Reading the interface of a minibinder for ribosomal protein uL10

The starting design is a 64-residue minibinder that lays two helices against a mostly helical surface of its target, large ribosomal subunit protein uL10.

Starting design: SNWIDRFLRREFAKEAEIAAEKAVEVLREVIAKGMTDDARADARRRIRELIDRAMSRVLRKIQQ

Target: MPTPQKIEIVNELTQKFQNSSGIYFTRYSGMNVAQATELRKQFRESDVSYFVSKNTLTKIAANNAGFEDKLDELLSGQIGIAYVSGDPTAPARVIKNFEKENKNATLEVVGLVFEGEICSAEKYKELADLPSRDALLSMFVGALNQPMSKLVGTLSGAMSELSGVLTSLKENKS

This is the structural model for those sequences.
């Protein structure tokens, strides 16, 4: 008989996988307590959830979320999951910085889901070099200025007509 | 890297042209609805969604 705790864990994992902007499956081996504590601290500081779950439950949740056939082979050994719903590049930066500060680190990215797509685990290094989501948003908003200025110009007649109507209403018989 | 920055700027410029056209259509709907507070709030939400989807499309291209 499946336990209520296992059912709840699978449901929670499934929702996390469905709502994520980034999921990083890490394999760790021989990591000491001090290194694990430091890694969890760095993830926490970047608003990344890092947790461990049984591989069998993780496989069920990944299957429910639609990632089934690519992850089964990757989920072996001691797997930690870095999950984020905001900035999908944040876990990559944390992992890269942790490896830089801990040359003997035994943390390996074995699976990566980025913006809802499974991609090569090796890509995490390139993703770590990307601007943050806020910086990307600023870059995109800045890129909107020229096309919006052009389009607003083609709409100026309609906007002038509306402005004239509003001005006329303000000047109404008082 | 330099190539990543140039790639992002190029792809965002392309996506910005598409998003601007869609944003104009959203703004036309606000004008048609009389510029109410509800219509303006809905337009801001829809424009934010356009931006978010464009960012996701560019990010998916870079991982390929």
């Amino acid at each position: 008989m499946p336990t209520p705790q296992k059912i709840e864990i699978v449901n929670e994992l499934t929702q996390k996988f469905q709502n994520s902007s980034g999921i990083y499956f890490t394999r760790y081996s021989g990591m000491n307590v001090a290194q694990a504590t430091e890694l969890r601290k760095q993830f926490r500081e970047s608003d990344v959830s890092y947790f461990v779950s049984k591989n069998t439950l993780t496989k069920i949740a990944a299957n429910n979320a639609g990632f089934e056939d690519k992850l089964d082979e990757l989920l072996s050994g001691q797997i930690g999951i870095a999950y984020v719903s905001g900035d999908p590049t944040a876990p990559a930066r944390v992992i890269k910085n942790f490896e830089k500060e801990n040359k003997n680190a035994t943390l390996e990215v074995v699976g990566l889901v980025f913006e809802g797509e499974i991609c090569s685990a090796e890509k995490y290094k390139e993703l770590a070099d990307l601007p943050s989501r806020d910086a990307l948003l600023s870059m995109f908003v800045g890129a909107l200025n020229q096309p919006m200025s052009k389009l607003v110009g083609t709409l100026s007649g309609a906007m002038s007509e509306l402005s004239g109507v509003l001005t006329s209403l303000k000047e109404n018989k008082s | 890297s330099n190539w990543i920055d140039r790639f992002l700027r190029r792809e965002f410029a392309k996506e910005a042209e598409i998003a601007a056209e869609k944003a104009v259509e959203v703004l036309r709907e606000v004008i048609a609805k009389g510029m109410t507070d509800d219509a303006r709030a809905d337009a801001r939400r829809r424009i934010r969604e356009l931006i978010d989807r464009a960012m996701s499309r560019v990010l998916r291209k870079i991982q390929q």

The binder's first helix runs along target residues from Pro131 to Leu162. Its second shares the nonpolar patch around target Leu136 and Phe140, forms salt bridges with target Arg133 and Glu117, and ends near target Phe114. Every structure and outcome here is computed, and none is measured. Each design is compared with the parent sequence, meaning the best one so far.

1. What happens on changing binder Leu59 to Asn, where the leucine rests against target Phe114, Glu115 and Leu136? Prediction: The edit is computed to be unfavorable, and the binder has no reliable placement. A polar amide is probably a poor substitute for leucine between nonpolar side chains.

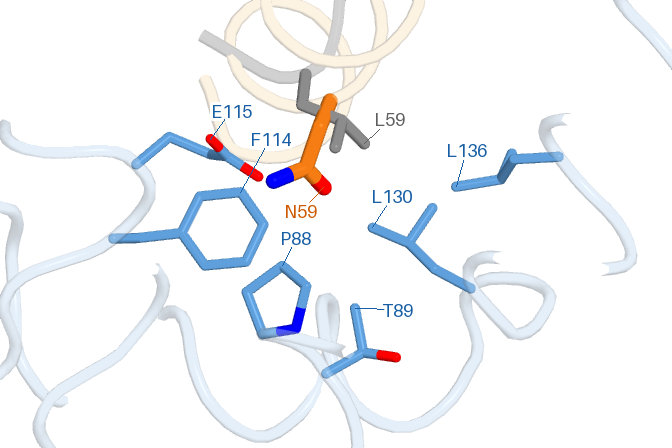
Leu59 to Asn, overlaid on the parent's pose near target Phe114, Glu115 and Leu136, with the old side chain gray, the new one orange and target residues blue. Throughout, dashed lines are the polar contacts of just the one model drawn; the description keeps to bonds found in a majority of the models.

2. Binder Arg9 leans on target Met139. What does Arg9 to Tyr do? Prediction: It is expected to hurt. No dependable complex emerges, and the original contact does not explain why.

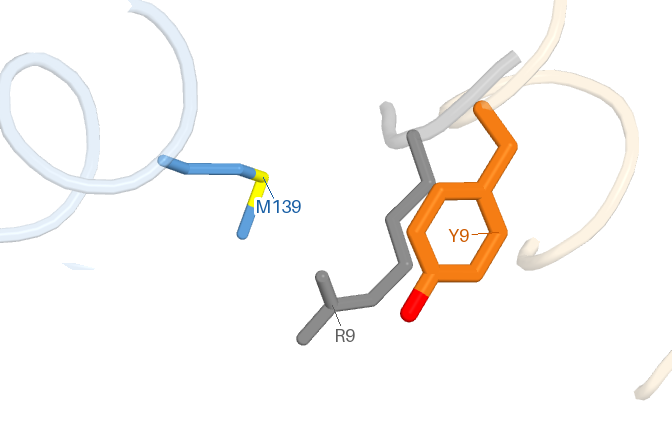
Arg9 to Tyr, overlaid beside target Met139.

3. Binder Ala16 sits against target Ala143 and Leu144, while Met35, in the binder's loop, grazes target Leu162. How do Ala16 to Trp and Met35 to Leu fare together? Prediction: Modelled binding is reduced, and the docking becomes uncertain. Tryptophan may be too bulky for an alanine's space, though either edit could be responsible.

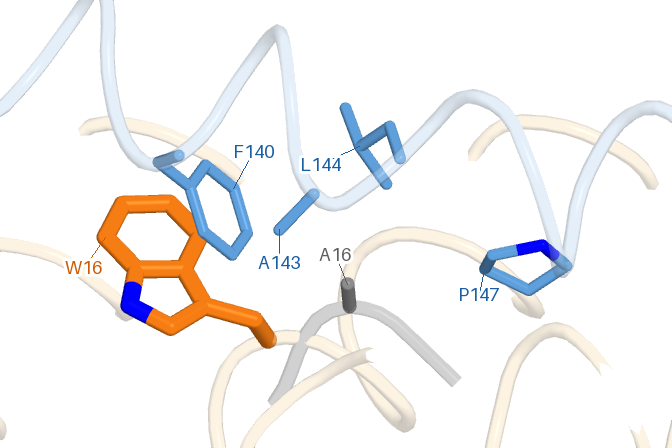
Ala16 to Trp, overlaid near target Phe140, Ala143 and Leu144.

4. What about binder Met55 to Trp with Gln63 to Tyr? The methionine contacts target Arg133, Leu136 and Leu137; the glutamine touches target Phe114 and Cys119 and makes hydrogen bonds to Glu117 and Lys123, the latter involving backbone. Prediction: The pair is predicted to be damaging, leaving no trustworthy arrangement. One or both rings may crowd the second helix's contact face.

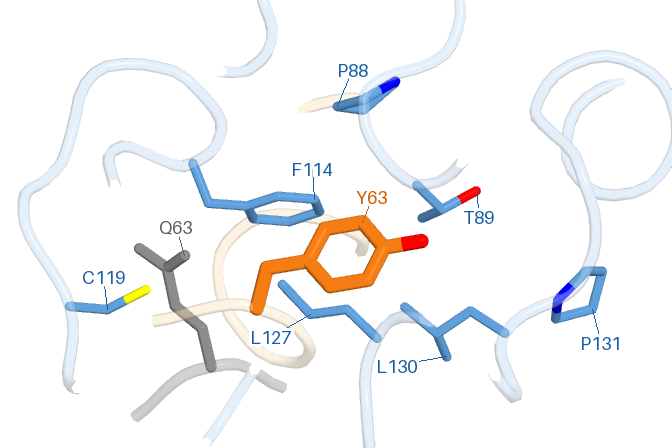
Gln63 to Tyr, overlaid near target Phe114, Cys119 and Leu127.

5. How does binder Gln63 to Ala alone fare, given the same contacts with target Phe114, Glu117, Cys119 and Lys123? Prediction: Computed binding is improved, and this becomes the parent sequence. Ala63 gives up the hydrogen bonds but stays against target Phe114 and Cys119. Binder Met55 gains target Phe140, while binder Val24 loses target Leu155. A small side chain may let the helix settle more comfortably.

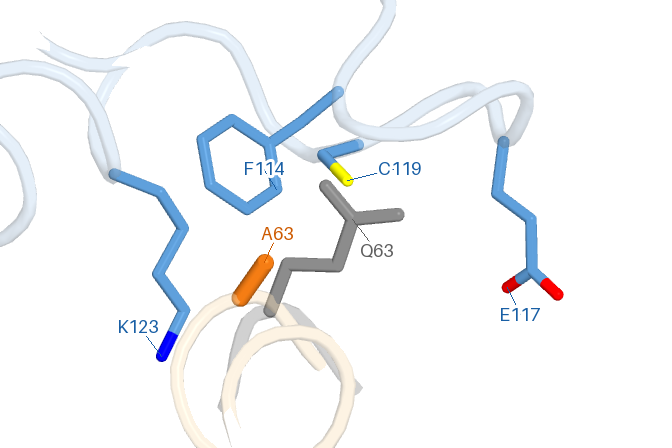
Gln63 to Ala among target Phe114, Glu117, Cys119 and Lys123.

6. Binder Glu15 lies against target Phe140. What follows from Glu15 to Leu? Prediction: The edit is expected to hurt. Leucine meets the same ring, so the contacts offer no explanation. Perhaps this position is partly exposed and suits a charged tip.

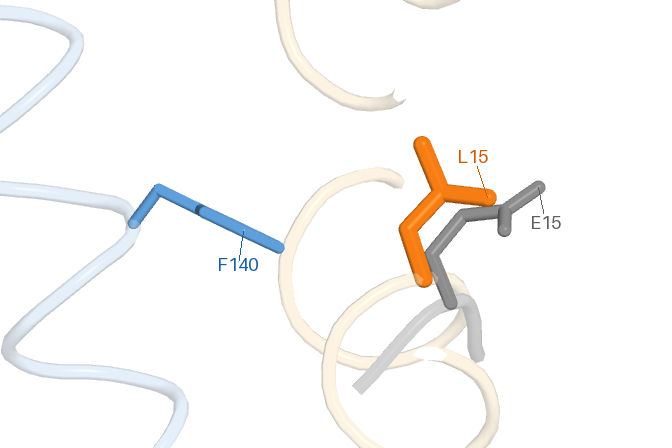
Glu15 to Leu beside target Phe140.

7. What comes of binder Ala19 to Tyr, where alanine only brushes target Phe140 and Leu144? Prediction: It is computed to be unfavorable. Tyrosine engages both residues, and binder Gln64 gains a backbone hydrogen bond to target Lys123. However, binder Glu15 loses target Phe140 and binder Ala20 loses target Met148, suggesting that the ring makes its contacts by displacing its neighbors.

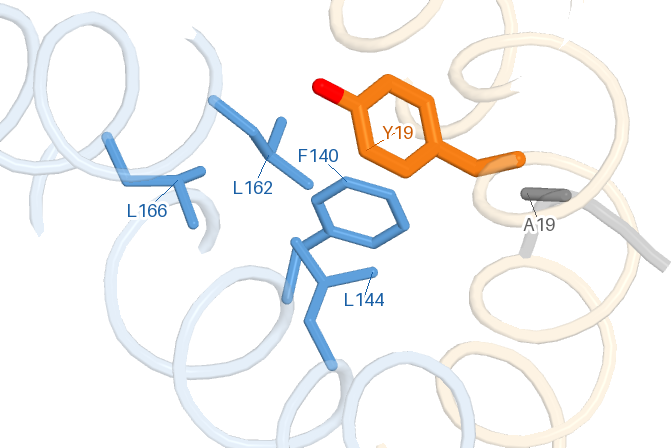
Ala19 to Tyr near target Phe140 and Leu144.

8. Binder Phe12 nestles among target Leu136, Met139 and Phe140, and the binder's terminal Gln64 skims target Glu117 and Lys123. What do Phe12 to Glu and Gln64 to Tyr do? Prediction: Modelled binding is sharply reduced, with no convincing complex. A charge in that nonpolar patch is a likely cause, although the edits are not separated.

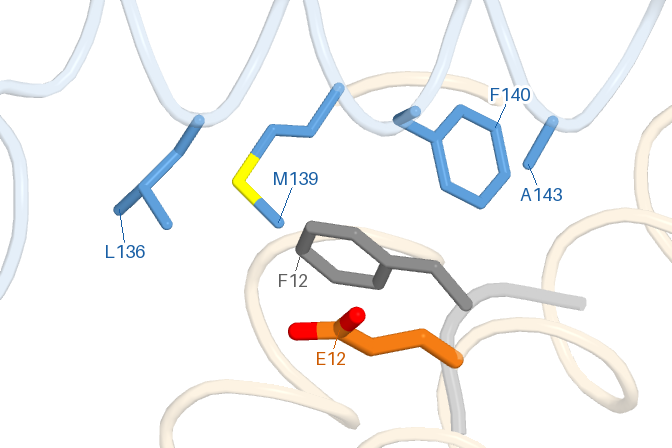
Phe12 to Glu, overlaid near target Leu136, Met139 and Phe140.

9. And binder Phe12 to Leu with Glu15 to Pro, replacing the same ring and its neighbor on target Phe140? Prediction: Together they are predicted to be very damaging, and the binder's position is unresolved. Leucine may underfill the ring's space, proline may distort the helix, or both.

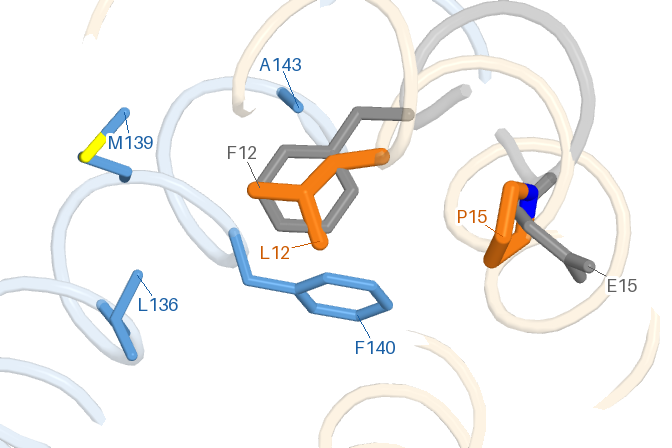
Phe12 to Leu and Glu15 to Pro near target Leu136, Met139 and Phe140.

10. How does binder Ala16 to Leu fare by itself, where alanine faces target Ala143 and Leu144? Prediction: It is computed to be strongly unfavorable, and no reliable docking results. The helices probably approach too closely here for a larger side chain, which also fits the tryptophan design.

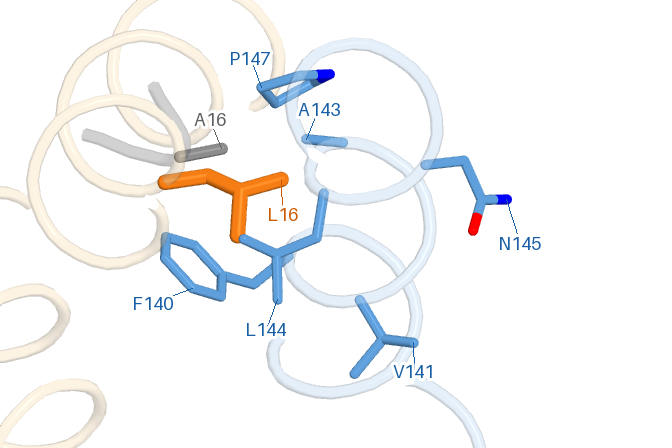
Ala16 to Leu, overlaid near target Ala143, Leu144 and Pro147.

11. In the parent sequence, binder Ile62 makes only glancing contact with target Lys123, Glu126 and Leu130. What does Ile62 to Phe bring? Prediction: Modelled binding is greatly improved, and the edit is carried forward. Phe62 lies against target Glu126, Leu127 and Leu130, and both it and binder Gln64 gain backbone hydrogen bonds to target Lys123. The ring apparently fills space that isoleucine cannot reach.

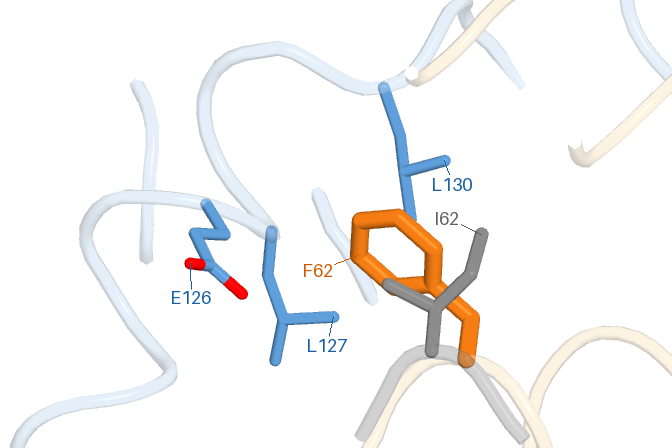
Ile62 to Phe beside target Glu126, Leu127 and Leu130.

12. Binder Arg28 grazes target Leu155, while binder Met55 contacts target Arg133, Leu136, Leu137 and Phe140. What of Arg28 to Glu with Met55 to Ile? Prediction: The pair is predicted to be advantageous, and both join the parent sequence. Each new residue keeps its predecessor's partners. Binder Ala16 gains target Phe140, binder Asp52 adds a backbone hydrogen bond to target Arg133, and binder Trp3 loses target Glu126. Less flexible packing or altered charge could contribute, but neither edit can be credited alone.

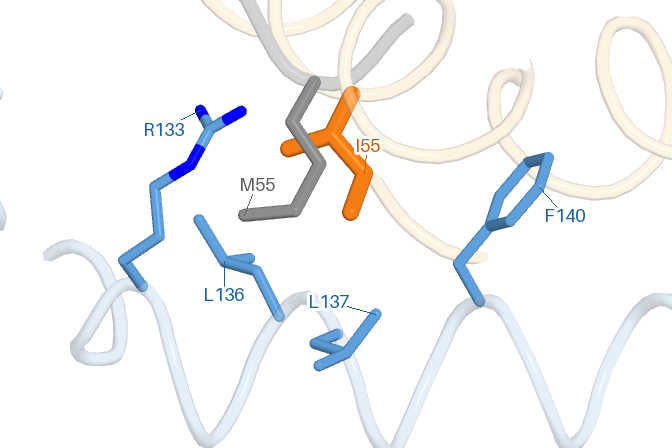
Met55 to Ile among target Arg133, Leu136, Leu137 and Phe140.

13. What happens with binder Ile55 to Thr, where isoleucine presses on target Arg133, Leu136, Leu137 and Phe140? Prediction: It is expected to hurt badly. Threonine scarcely reaches those residues, and binder Asp52 loses its salt bridge and hydrogen bond to target Arg133. The nonpolar bulk of isoleucine or methionine seems to support the neighboring charge pair too.

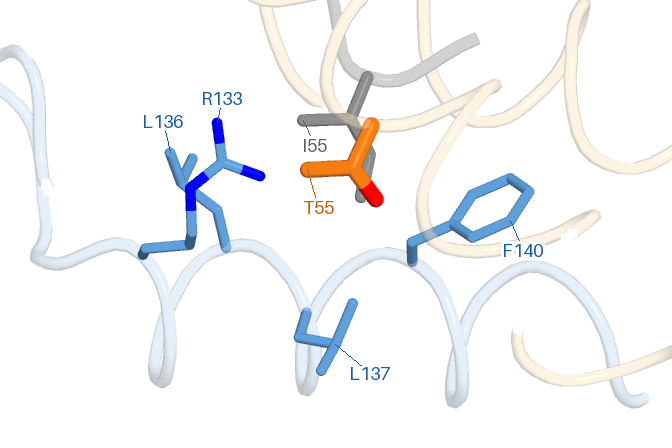
Ile55 to Thr among target Arg133, Leu136, Leu137 and Phe140.

14. Binder Arg60 touches target Glu115 and forms a salt bridge with target Glu117; binder Ala63 meets target Phe114. How do Arg60 to Asn and Ala63 to Phe fare? Prediction: Computed binding is much reduced, without a dependable placement. The lost positive charge, crowding by the ring, or both could account for it.

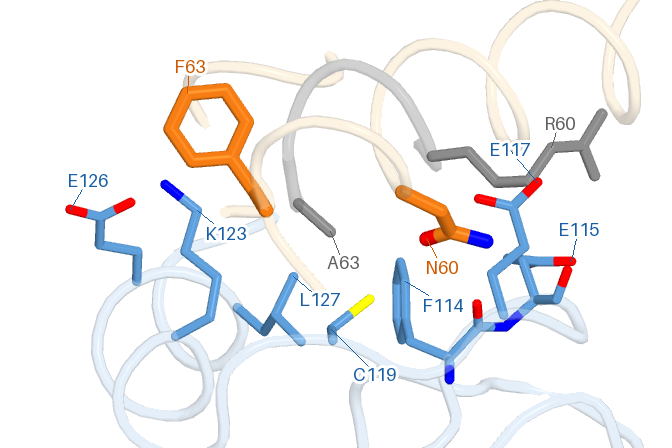
Arg60 to Asn and Ala63 to Phe, overlaid near target Phe114, Glu115 and Glu117.

15. What does binder Asp52 to Tyr do, given aspartate's salt bridge and backbone hydrogen bond with target Arg133? Prediction: It is predicted to be highly damaging, and the complex is uncertain. Tyrosine cannot supply the negative charge, and its size may add a clash.

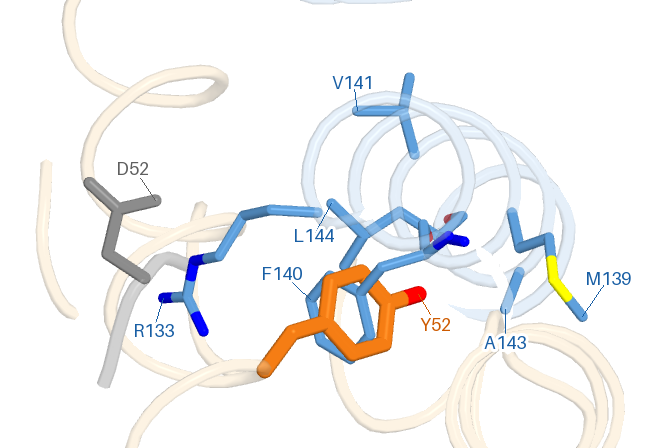
Asp52 to Tyr, overlaid near target Arg133 and Phe140.

16. Binder Ile51 rests on target Phe140 and Leu144. What follows from Ile51 to Met? Prediction: The edit is computed to be very unfavorable, with no credible docking. Both residues are nonpolar, so isoleucine's compact, branched shape probably matters.

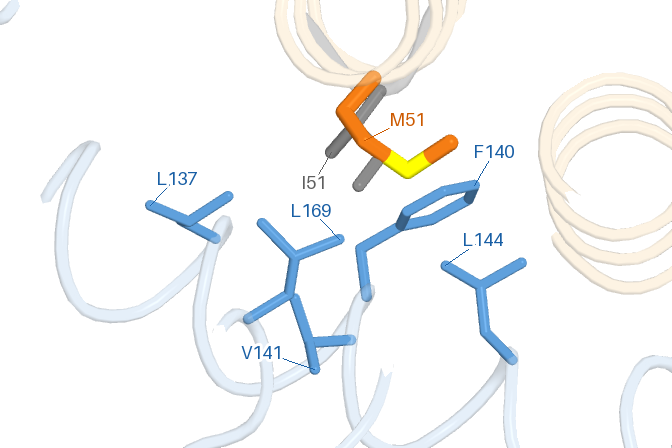
Ile51 to Met, overlaid near target Leu137, Phe140 and Leu144.

17. Binder Glu15 and Ala16 both touch target Phe140, and the alanine also meets target Ala143 and Leu144. What about Glu15 to Met with Ala16 to Met? Prediction: Modelled binding is greatly reduced, and the binder cannot be placed reliably. Crowding at position 16 would fit the earlier designs, though losing glutamate may also contribute.

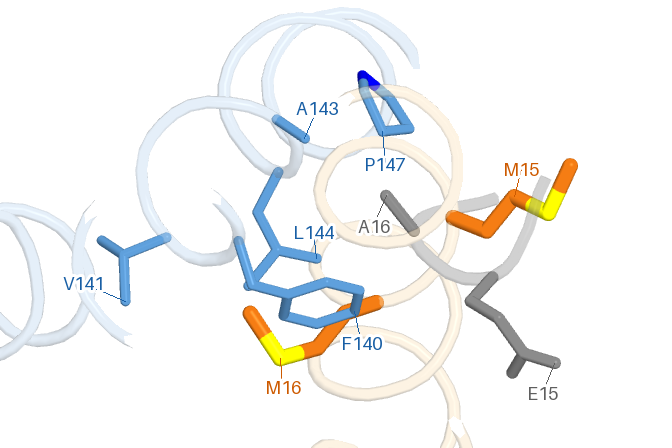
Glu15 to Met and Ala16 to Met, overlaid near target Phe140, Ala143 and Leu144.

The best overall is design 12, which carries Arg28 to Glu, Met55 to Ile, Ile62 to Phe and Gln63 to Ala. Its predicted binding is greatly improved over the start, and its interface is modelled with confidence.

Final design: SNWIDRFLRREFAKEAEIAAEKAVEVLEEVIAKGMTDDARADARRRIRELIDRAISRVLRKFAQ

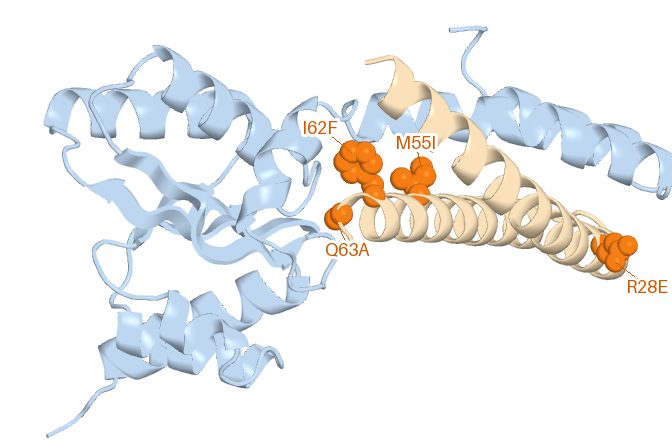
The final complex, with the target pale blue, the binder pale orange and side chains that differ from the start as orange spheres.

For this target, the predictions favor closely fitted nonpolar side chains over the surface from Phe114 to Leu136, Phe140 and Leu144. On the binder, that means isoleucine at 51, leucine at 59 and a sizeable nonpolar residue such as isoleucine at 55. Binder Phe12 probably belongs in this group, though it is changed only alongside other edits. An aromatic ring suits binder position 62, reaching target Leu127 and Leu130, while alanine suits binder positions 16, 19 and 63.

Around that core, the predictions favor keeping binder Asp52 opposite target Arg133, binder Arg9 and Glu15 as they are and, less certainly, binder Arg60 opposite target Glu117. They advise against bulk at binder positions 16 and 19, small polar residues at 55 and 59, and assuming that one nonpolar side chain can stand in for another.